Researcher: The target is proteasome assembly chaperone 4-like from Lineus longissimus: MTTCDSKNEHATCLINTHTFSDSLLDLEVNFQVIKMEGSFFLWIGKDPNFGNLAMALTTKFEKNPLGTHLHGDRNDDFSITLAQKLAKKTGKQVFVSSCLPDDRQLMPLVEKRVAEEMKVNPDKF

The starting design is a 73-residue minibinder: NAREQFLKLLRKLMREVPPDVEKFGDKADDDDDDDDARREPIEEALERVEKTARRFLDDPEFQEAFREFLRSQ

Folding the sequences together gives this model.
């Protein structure tokens, strides 16, 4: 049985993870955040599947963050767009994985919910 | 454990495209004729990150480990 210290800085046992959920457009949407040095990973979904994965980062060459698809449907813009917006907002390298219906009304609500959580728990991102 | 396997992937992806953007070049950068300090276009680094991610994510054991990680939360 693995027992870990409560300290979040012990690299071998502790993970800076944060979970939350919300009902958006009558969908129960789950969020999981893993904070790392200078970056974070955000998974968003209903069922525990990896889904699409994208990342984004800011550069000194362009005002808008660069983004790229890492896994899943290259035609899905949800993960990469959210990653770019979060990278611009935080100045960090951001990974986003999503497994949600393709619903244009859902993305703004997800973004708003993430922004609210970052305001309340900034140390988790 | 599942948590450690997933974090290993994330750390590996971060190593391929570190947060320090000074290590990358832009195709429009006039510094391209430096003959000893070859700077990689960021698009090529992102392609390597995608290939690295695919190797991990196409593995059924990793997919199951990720599902277990999500369930444990």

Where does it sit?

Modeller: Against the target's strands and nearby loops. Binder helix 1 covers target I34, M36, F41 and F95, helix 3 runs along target L66, T68 and L70, and helix 4 meets target Q32, W43 and F50. All structures and binding outcomes here are computed predictions, not measurements.

Researcher: What does the binder change L10N do to affinity?

Modeller: It reduces predicted affinity. Binder L10 nestles against target I34, M36 and F41, while the candidate has no reliable pose. Polar asparagine probably suits this greasy patch poorly.

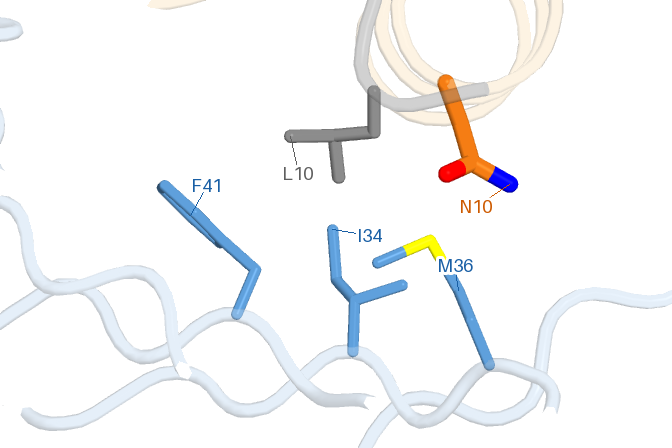
L10N on the earlier pose beside target I34, M36 and F41, with the old side chain gray, the new orange and target residues blue. Throughout, dashed lines are the polar contacts of just the one model drawn; the description keeps to bonds found in a majority of the models.

Researcher: Is F66L/Q73D worth synthesizing for tighter binding?

Modeller: No, it is predicted to bind worse. Binder F66 touches target F41, W43 and F50, and terminal Q73 touches target T19 and Q32. The candidate cannot be placed confidently; the lost ring or added charge could be responsible.

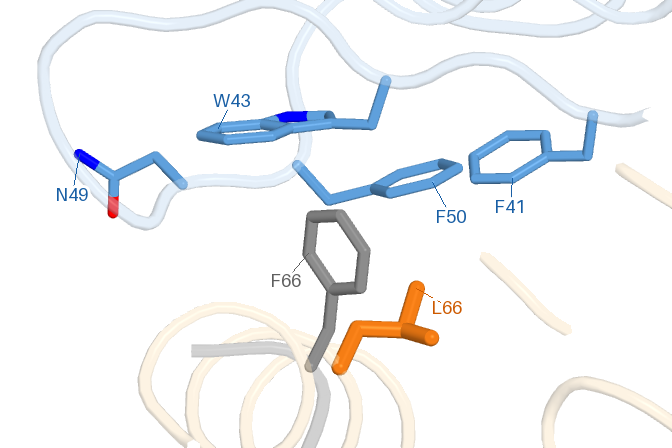
F66L beside target F41, W43 and F50.

Researcher: Does L10R/M14L/I42M make the binder stick better?

Modeller: No, modelled binding worsens, and the pose is uncertain. Binder L10 and M14 cover the patch around target M36, while I42 meets target L66. Burying arginine is plausibly costly, but its effect is not isolated.

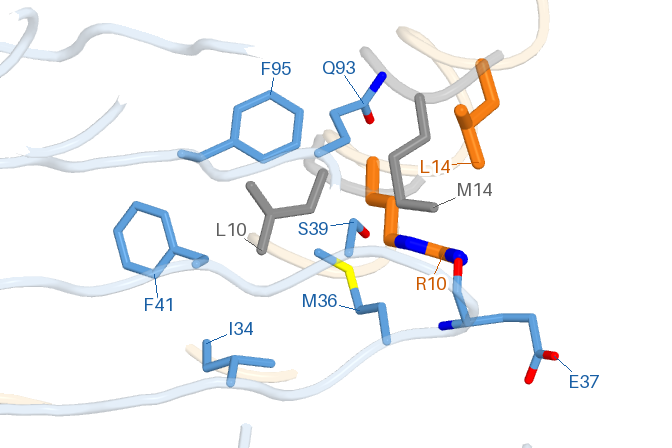
L10R/M14L on the earlier pose, near target I34, M36, F41 and F95.

Researcher: How does D58E/L70H affect affinity?

Modeller: Predicted affinity falls, with no dependable pose. Binder D58 only grazes target H71, whereas binder L70 rests on target Q32, W43 and P48, making the more polar histidine the likelier cause.

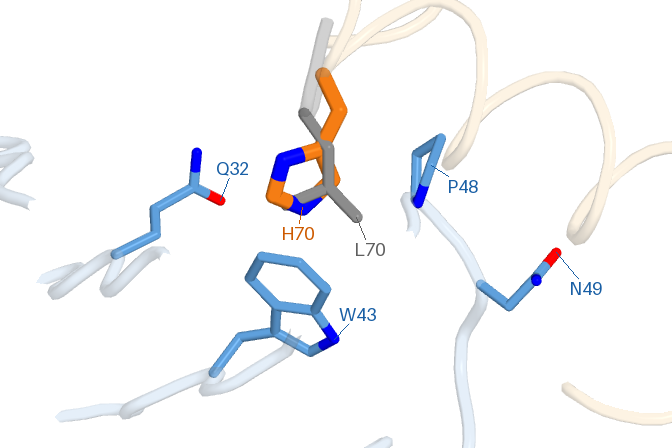
L70H beside target Q32, W43 and P48.

Researcher: Is L7Y worth making?

Modeller: Probably not; predicted binding looks unchanged. In helix 1, tyrosine keeps leucine's contact with target I34 and trades target I15 for T17. There seems to be room for a ring, but little reward.

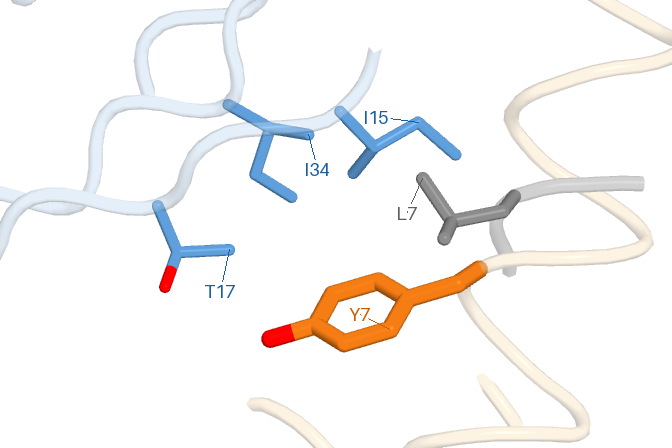
L7Y beside target I15, T17 and I34.

Researcher: Does Q73S give a better hold?

Modeller: Yes, predicted binding improves, and this candidate replaces the starting design as the baseline. Glutamine lies against target T19 and Q32; the shorter serine hydrogen-bonds to Q32, perhaps securing the binder's end. Binder P18 also gains contact with target F95.

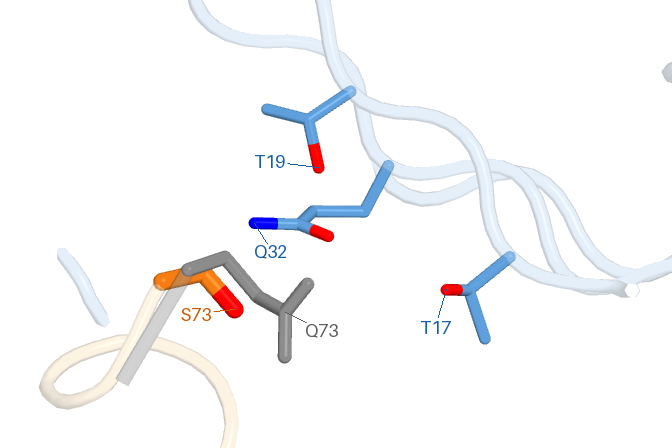
Q73S beside target T17, T19 and Q32.

Researcher: What happens to affinity with F24M/L57M/R67D?

Modeller: It is predicted to drop sharply, without a credible pose. Binder F24 contacts target T59 and L66, binder L57 contacts target F50, L53, L70 and H71, and R67 skims target P48 and N49. Flexible methionines may pack less well, but the charge reversal could also contribute.

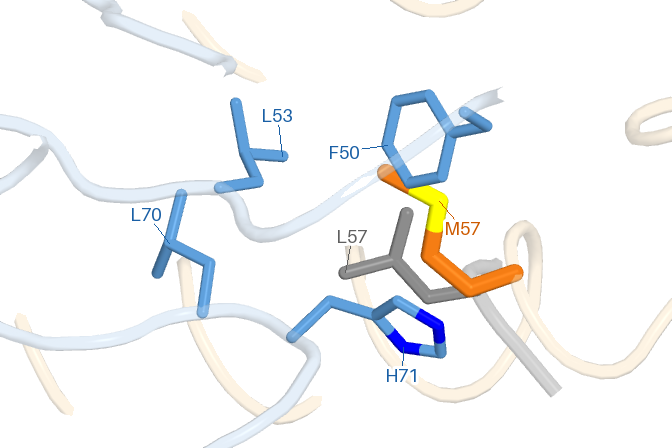
L57M beside target F50, L53, L70 and H71.

Researcher: Would I42F merit synthesis?

Modeller: No, it is expected to bind far worse. Binder I42 in helix 3 leans on target L66, and phenylalanine leaves no convincing pose. Both are hydrophobic, so size or shape is the likely problem.

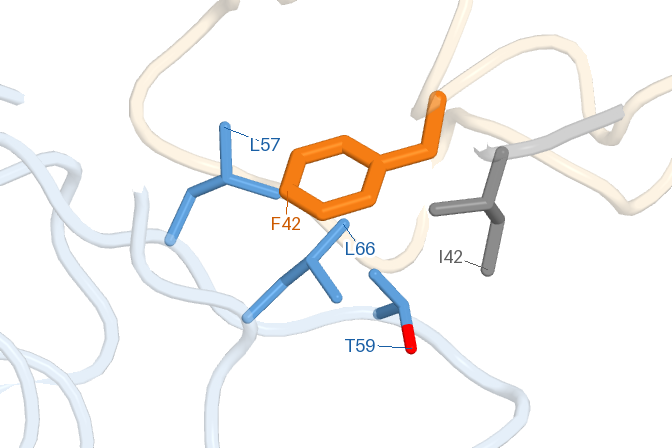
I42F on the earlier pose, near target L57, T59 and L66.

Researcher: Does L7Y/G25S strengthen binding?

Modeller: No, computed binding weakens. Binder position 7 keeps target I34 but exchanges C13 and T17 for I15, and position 25 loses a glancing contact with target F61. L7Y alone looks neutral, which casts suspicion on G25S, although the baseline differs.

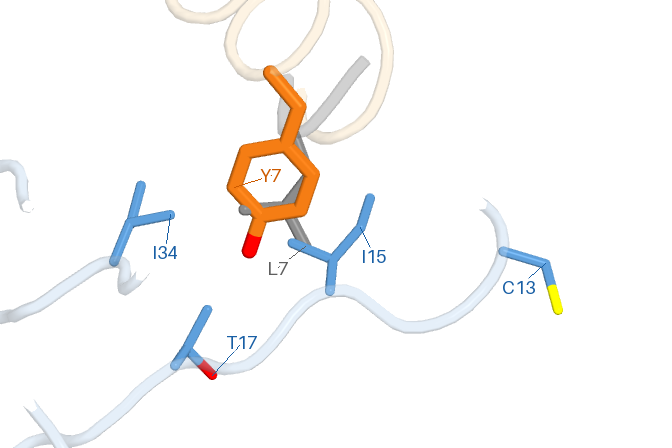
L7Y beside target C13, I15, T17 and I34.

Researcher: What does R11A/L57V do to affinity?

Modeller: It raises predicted affinity and becomes the baseline. Alanine retains arginine's contact with target M36. Valine keeps target F50 and H71 while releasing L53 and L70, and binder E50 now reaches target L70. Smaller side chains may let the helices settle better, though neither change is isolated.

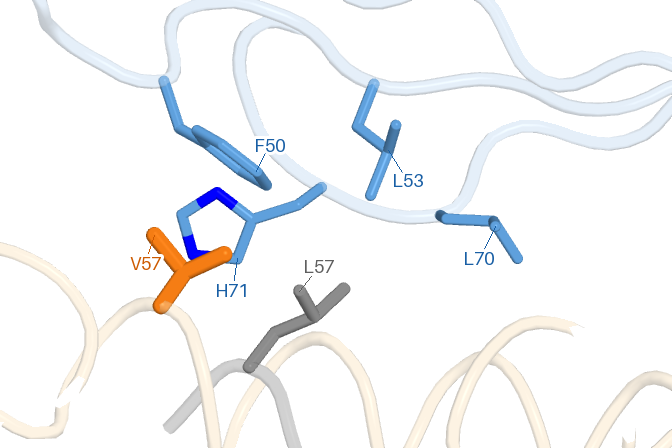
L57V beside target F50, L53, L70 and H71.

Researcher: Is R3L/E50Q/V57L worth synthesizing?

Modeller: No, predicted binding is far worse, and the pose shifts. Binder position 50 trades its salt bridge with target R74 for hydrogen bonds to target T68 and the H69 backbone. Position 3 loses its faint touch on target T17, and the restored leucine still meets target F50 and H71. Lost charge pairing and added bulk may both matter.

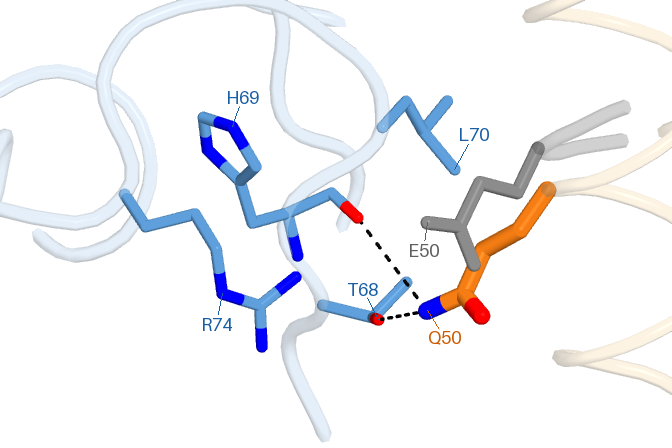
E50Q beside target T68, H69, L70 and R74.

Researcher: Does M14Y/L70D stick better?

Modeller: No, modelled binding is much worse, with no trustworthy pose. Binder M14 fits among target M36, S39, F40, F41 and F95, where tyrosine may be too bulky. Aspartate would put charge where binder L70 covers target W43 and P48.

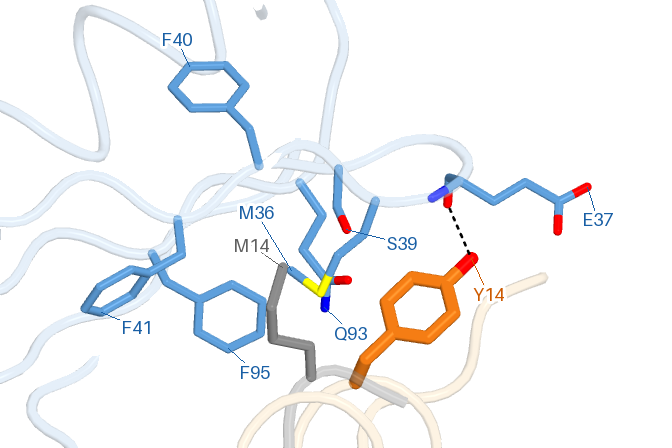
M14Y beside target M36, S39, F41 and F95.

Researcher: How does affinity respond to E4D/K8R?

Modeller: It is predicted to rise, so both changes join the baseline. In helix 1, neither acid at position 4 makes lasting target contact, and arginine touches target T12 as lysine does. The contacts do not explain the gain.

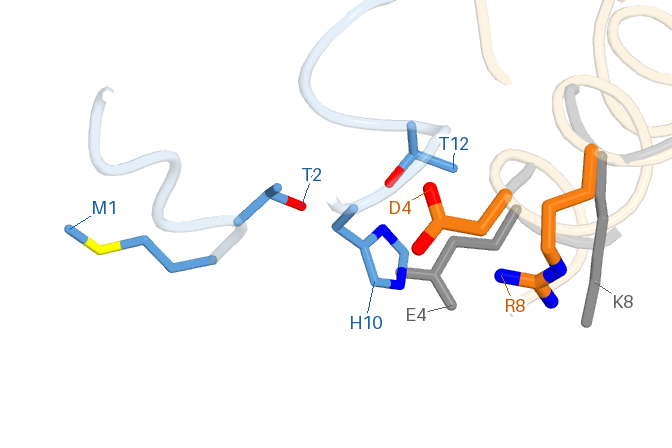
E4D/K8R near target M1, T2, H10 and T12.

Researcher: Should D26Q/L46Y be made?

Modeller: No, it is expected to bind far worse. Glutamine gives the binder's loop a contact with target F61. However, binder L46 touches target L66 and T68, whereas tyrosine keeps only T68, and binder E50 leaves target L70. The ring may disturb how helix 3 sits.

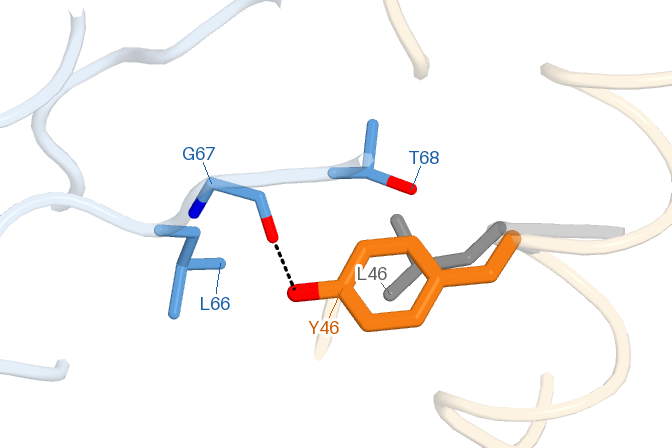
L46Y beside target L66, G67 and T68.

Researcher: Does D4E/D29E/E50R tighten binding?

Modeller: No, predicted binding stays roughly level, and the baseline stands. Binder positions 4 and 29 have no persistent target contact before or after. Arginine replaces contacts with target L70 and R74 with a hydrogen bond to target T68, suggesting the salt bridge is dispensable.

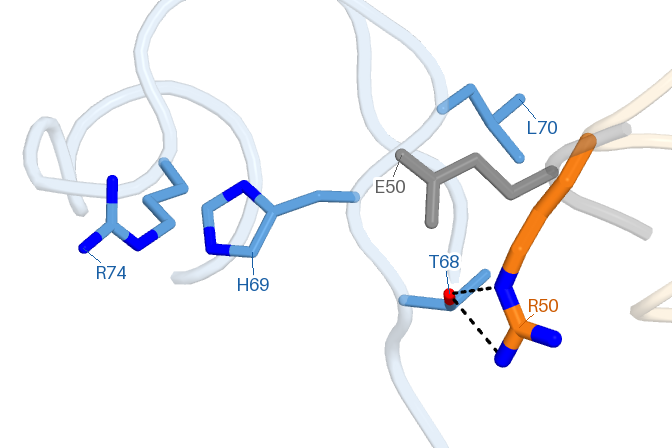
E50R beside target T68, L70 and R74.

Researcher: What does D29E/L46Y do to affinity?

Modeller: It greatly reduces predicted affinity. Tyrosine keeps both target L66 and T68 here, yet binder E50 again loses target L70. Binder position 29 stays free of steady contact, so L46Y, shared by two steep declines, is the probable cause.

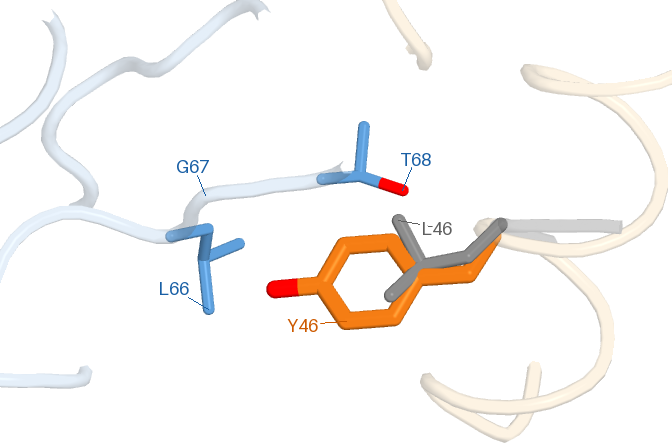
L46Y near target L66, G67 and T68.

Researcher: Is F66Y worth making?

Modeller: No, computed binding is far worse. The helix 4 ring keeps target F50, swaps W43 and N49 for F41, and hydrogen-bonds to target S97. Binder F69 also loses target T17 and Q32. Accommodating the hydroxyl apparently costs more than its bond repays.

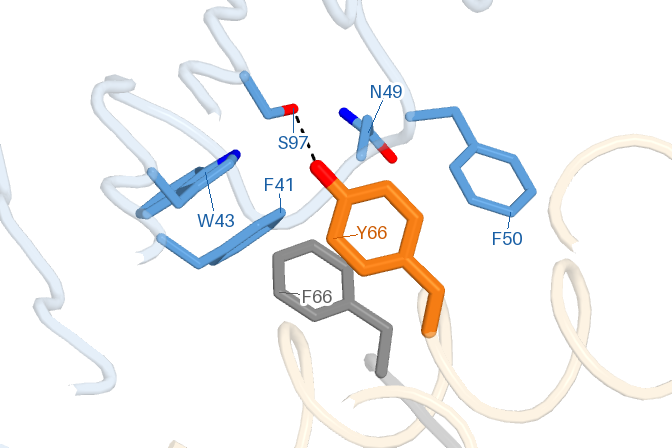
F66Y beside target F41, W43, F50 and S97.

Researcher: Does I42Y/F66L improve the hold?

Modeller: No, predicted binding worsens, and the binder shifts. Tyrosine keeps target L66 and adds E62, while leucine keeps target F50 but trades W43 and N49 for F41. Losing aromatic packing may hurt, though either change could be responsible.

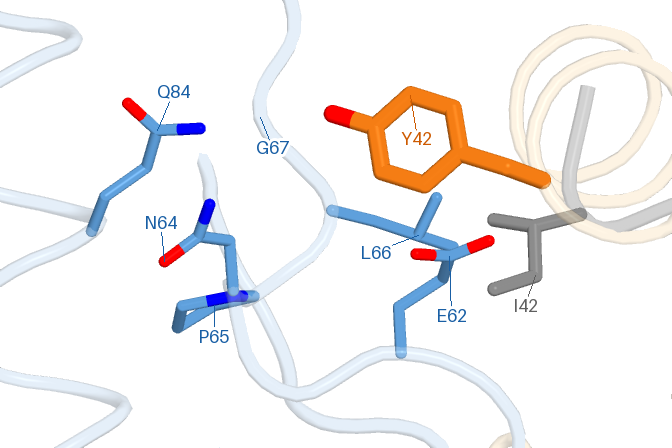
I42Y near target E62 and L66, with the old binder laid onto the new pose.

Researcher: How does F24L/D29E/L70I affect affinity?

Modeller: Predicted affinity rises, and all three changes are kept. Isoleucine preserves leucine's contacts with target Q32, W43 and P48. Binder position 24 gives up target L66 and just brushes T59, while E29 has no steady partner. Binder R54 gains target H71 and binder F66 gains target P48, suggesting subtle repacking that no single change can claim.

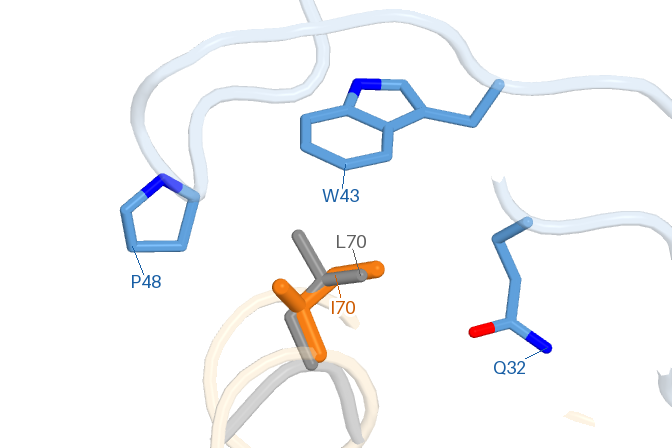
L70I beside target Q32, W43 and P48.

Researcher: Which design is best overall?

Modeller: That candidate, which carries E4D/K8R/R11A/F24L/D29E/L57V/L70I/Q73S. It has a confidently modelled interface and is predicted to bind far better than the start.

Its sequence is: NARDQFLRLLAKLMREVPPDVEKLGDKAEDDDDDDDARREPIEEALERVEKTARRFVDDPEFQEAFREFIRSS

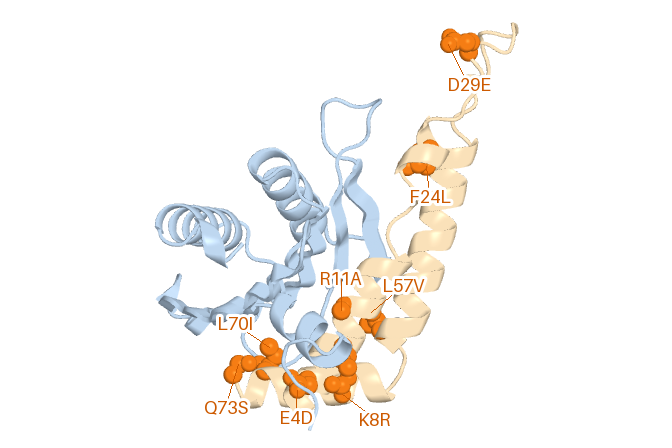
The final complex, with the target pale blue, the binder pale orange and side chains differing from the start as orange spheres.

Researcher: What does this target want from a binder?

Modeller: The predictions favor closely fitted hydrophobic side chains. Binder L10 and M14 cover the patch around target M36 and F41, and binder L46 meets target L66 and T68. Phenylalanine at binder position 66 and isoleucine or leucine at 70 cover target W43 and P48. Around these, the predictions favor a short polar serine at binder position 73, bonding to target Q32, and the compact pair A11 and V57. The salt bridge from binder E50 to target R74 appears optional.

They disfavor polar or charged replacements at binder position 10 and probably 70, aromatic rings at 42 and 46, and tyrosine or probably leucine at 66, though several of these lessons rest on combined changes. An added hydrogen bond does not appear to make up for disturbed hydrophobic packing.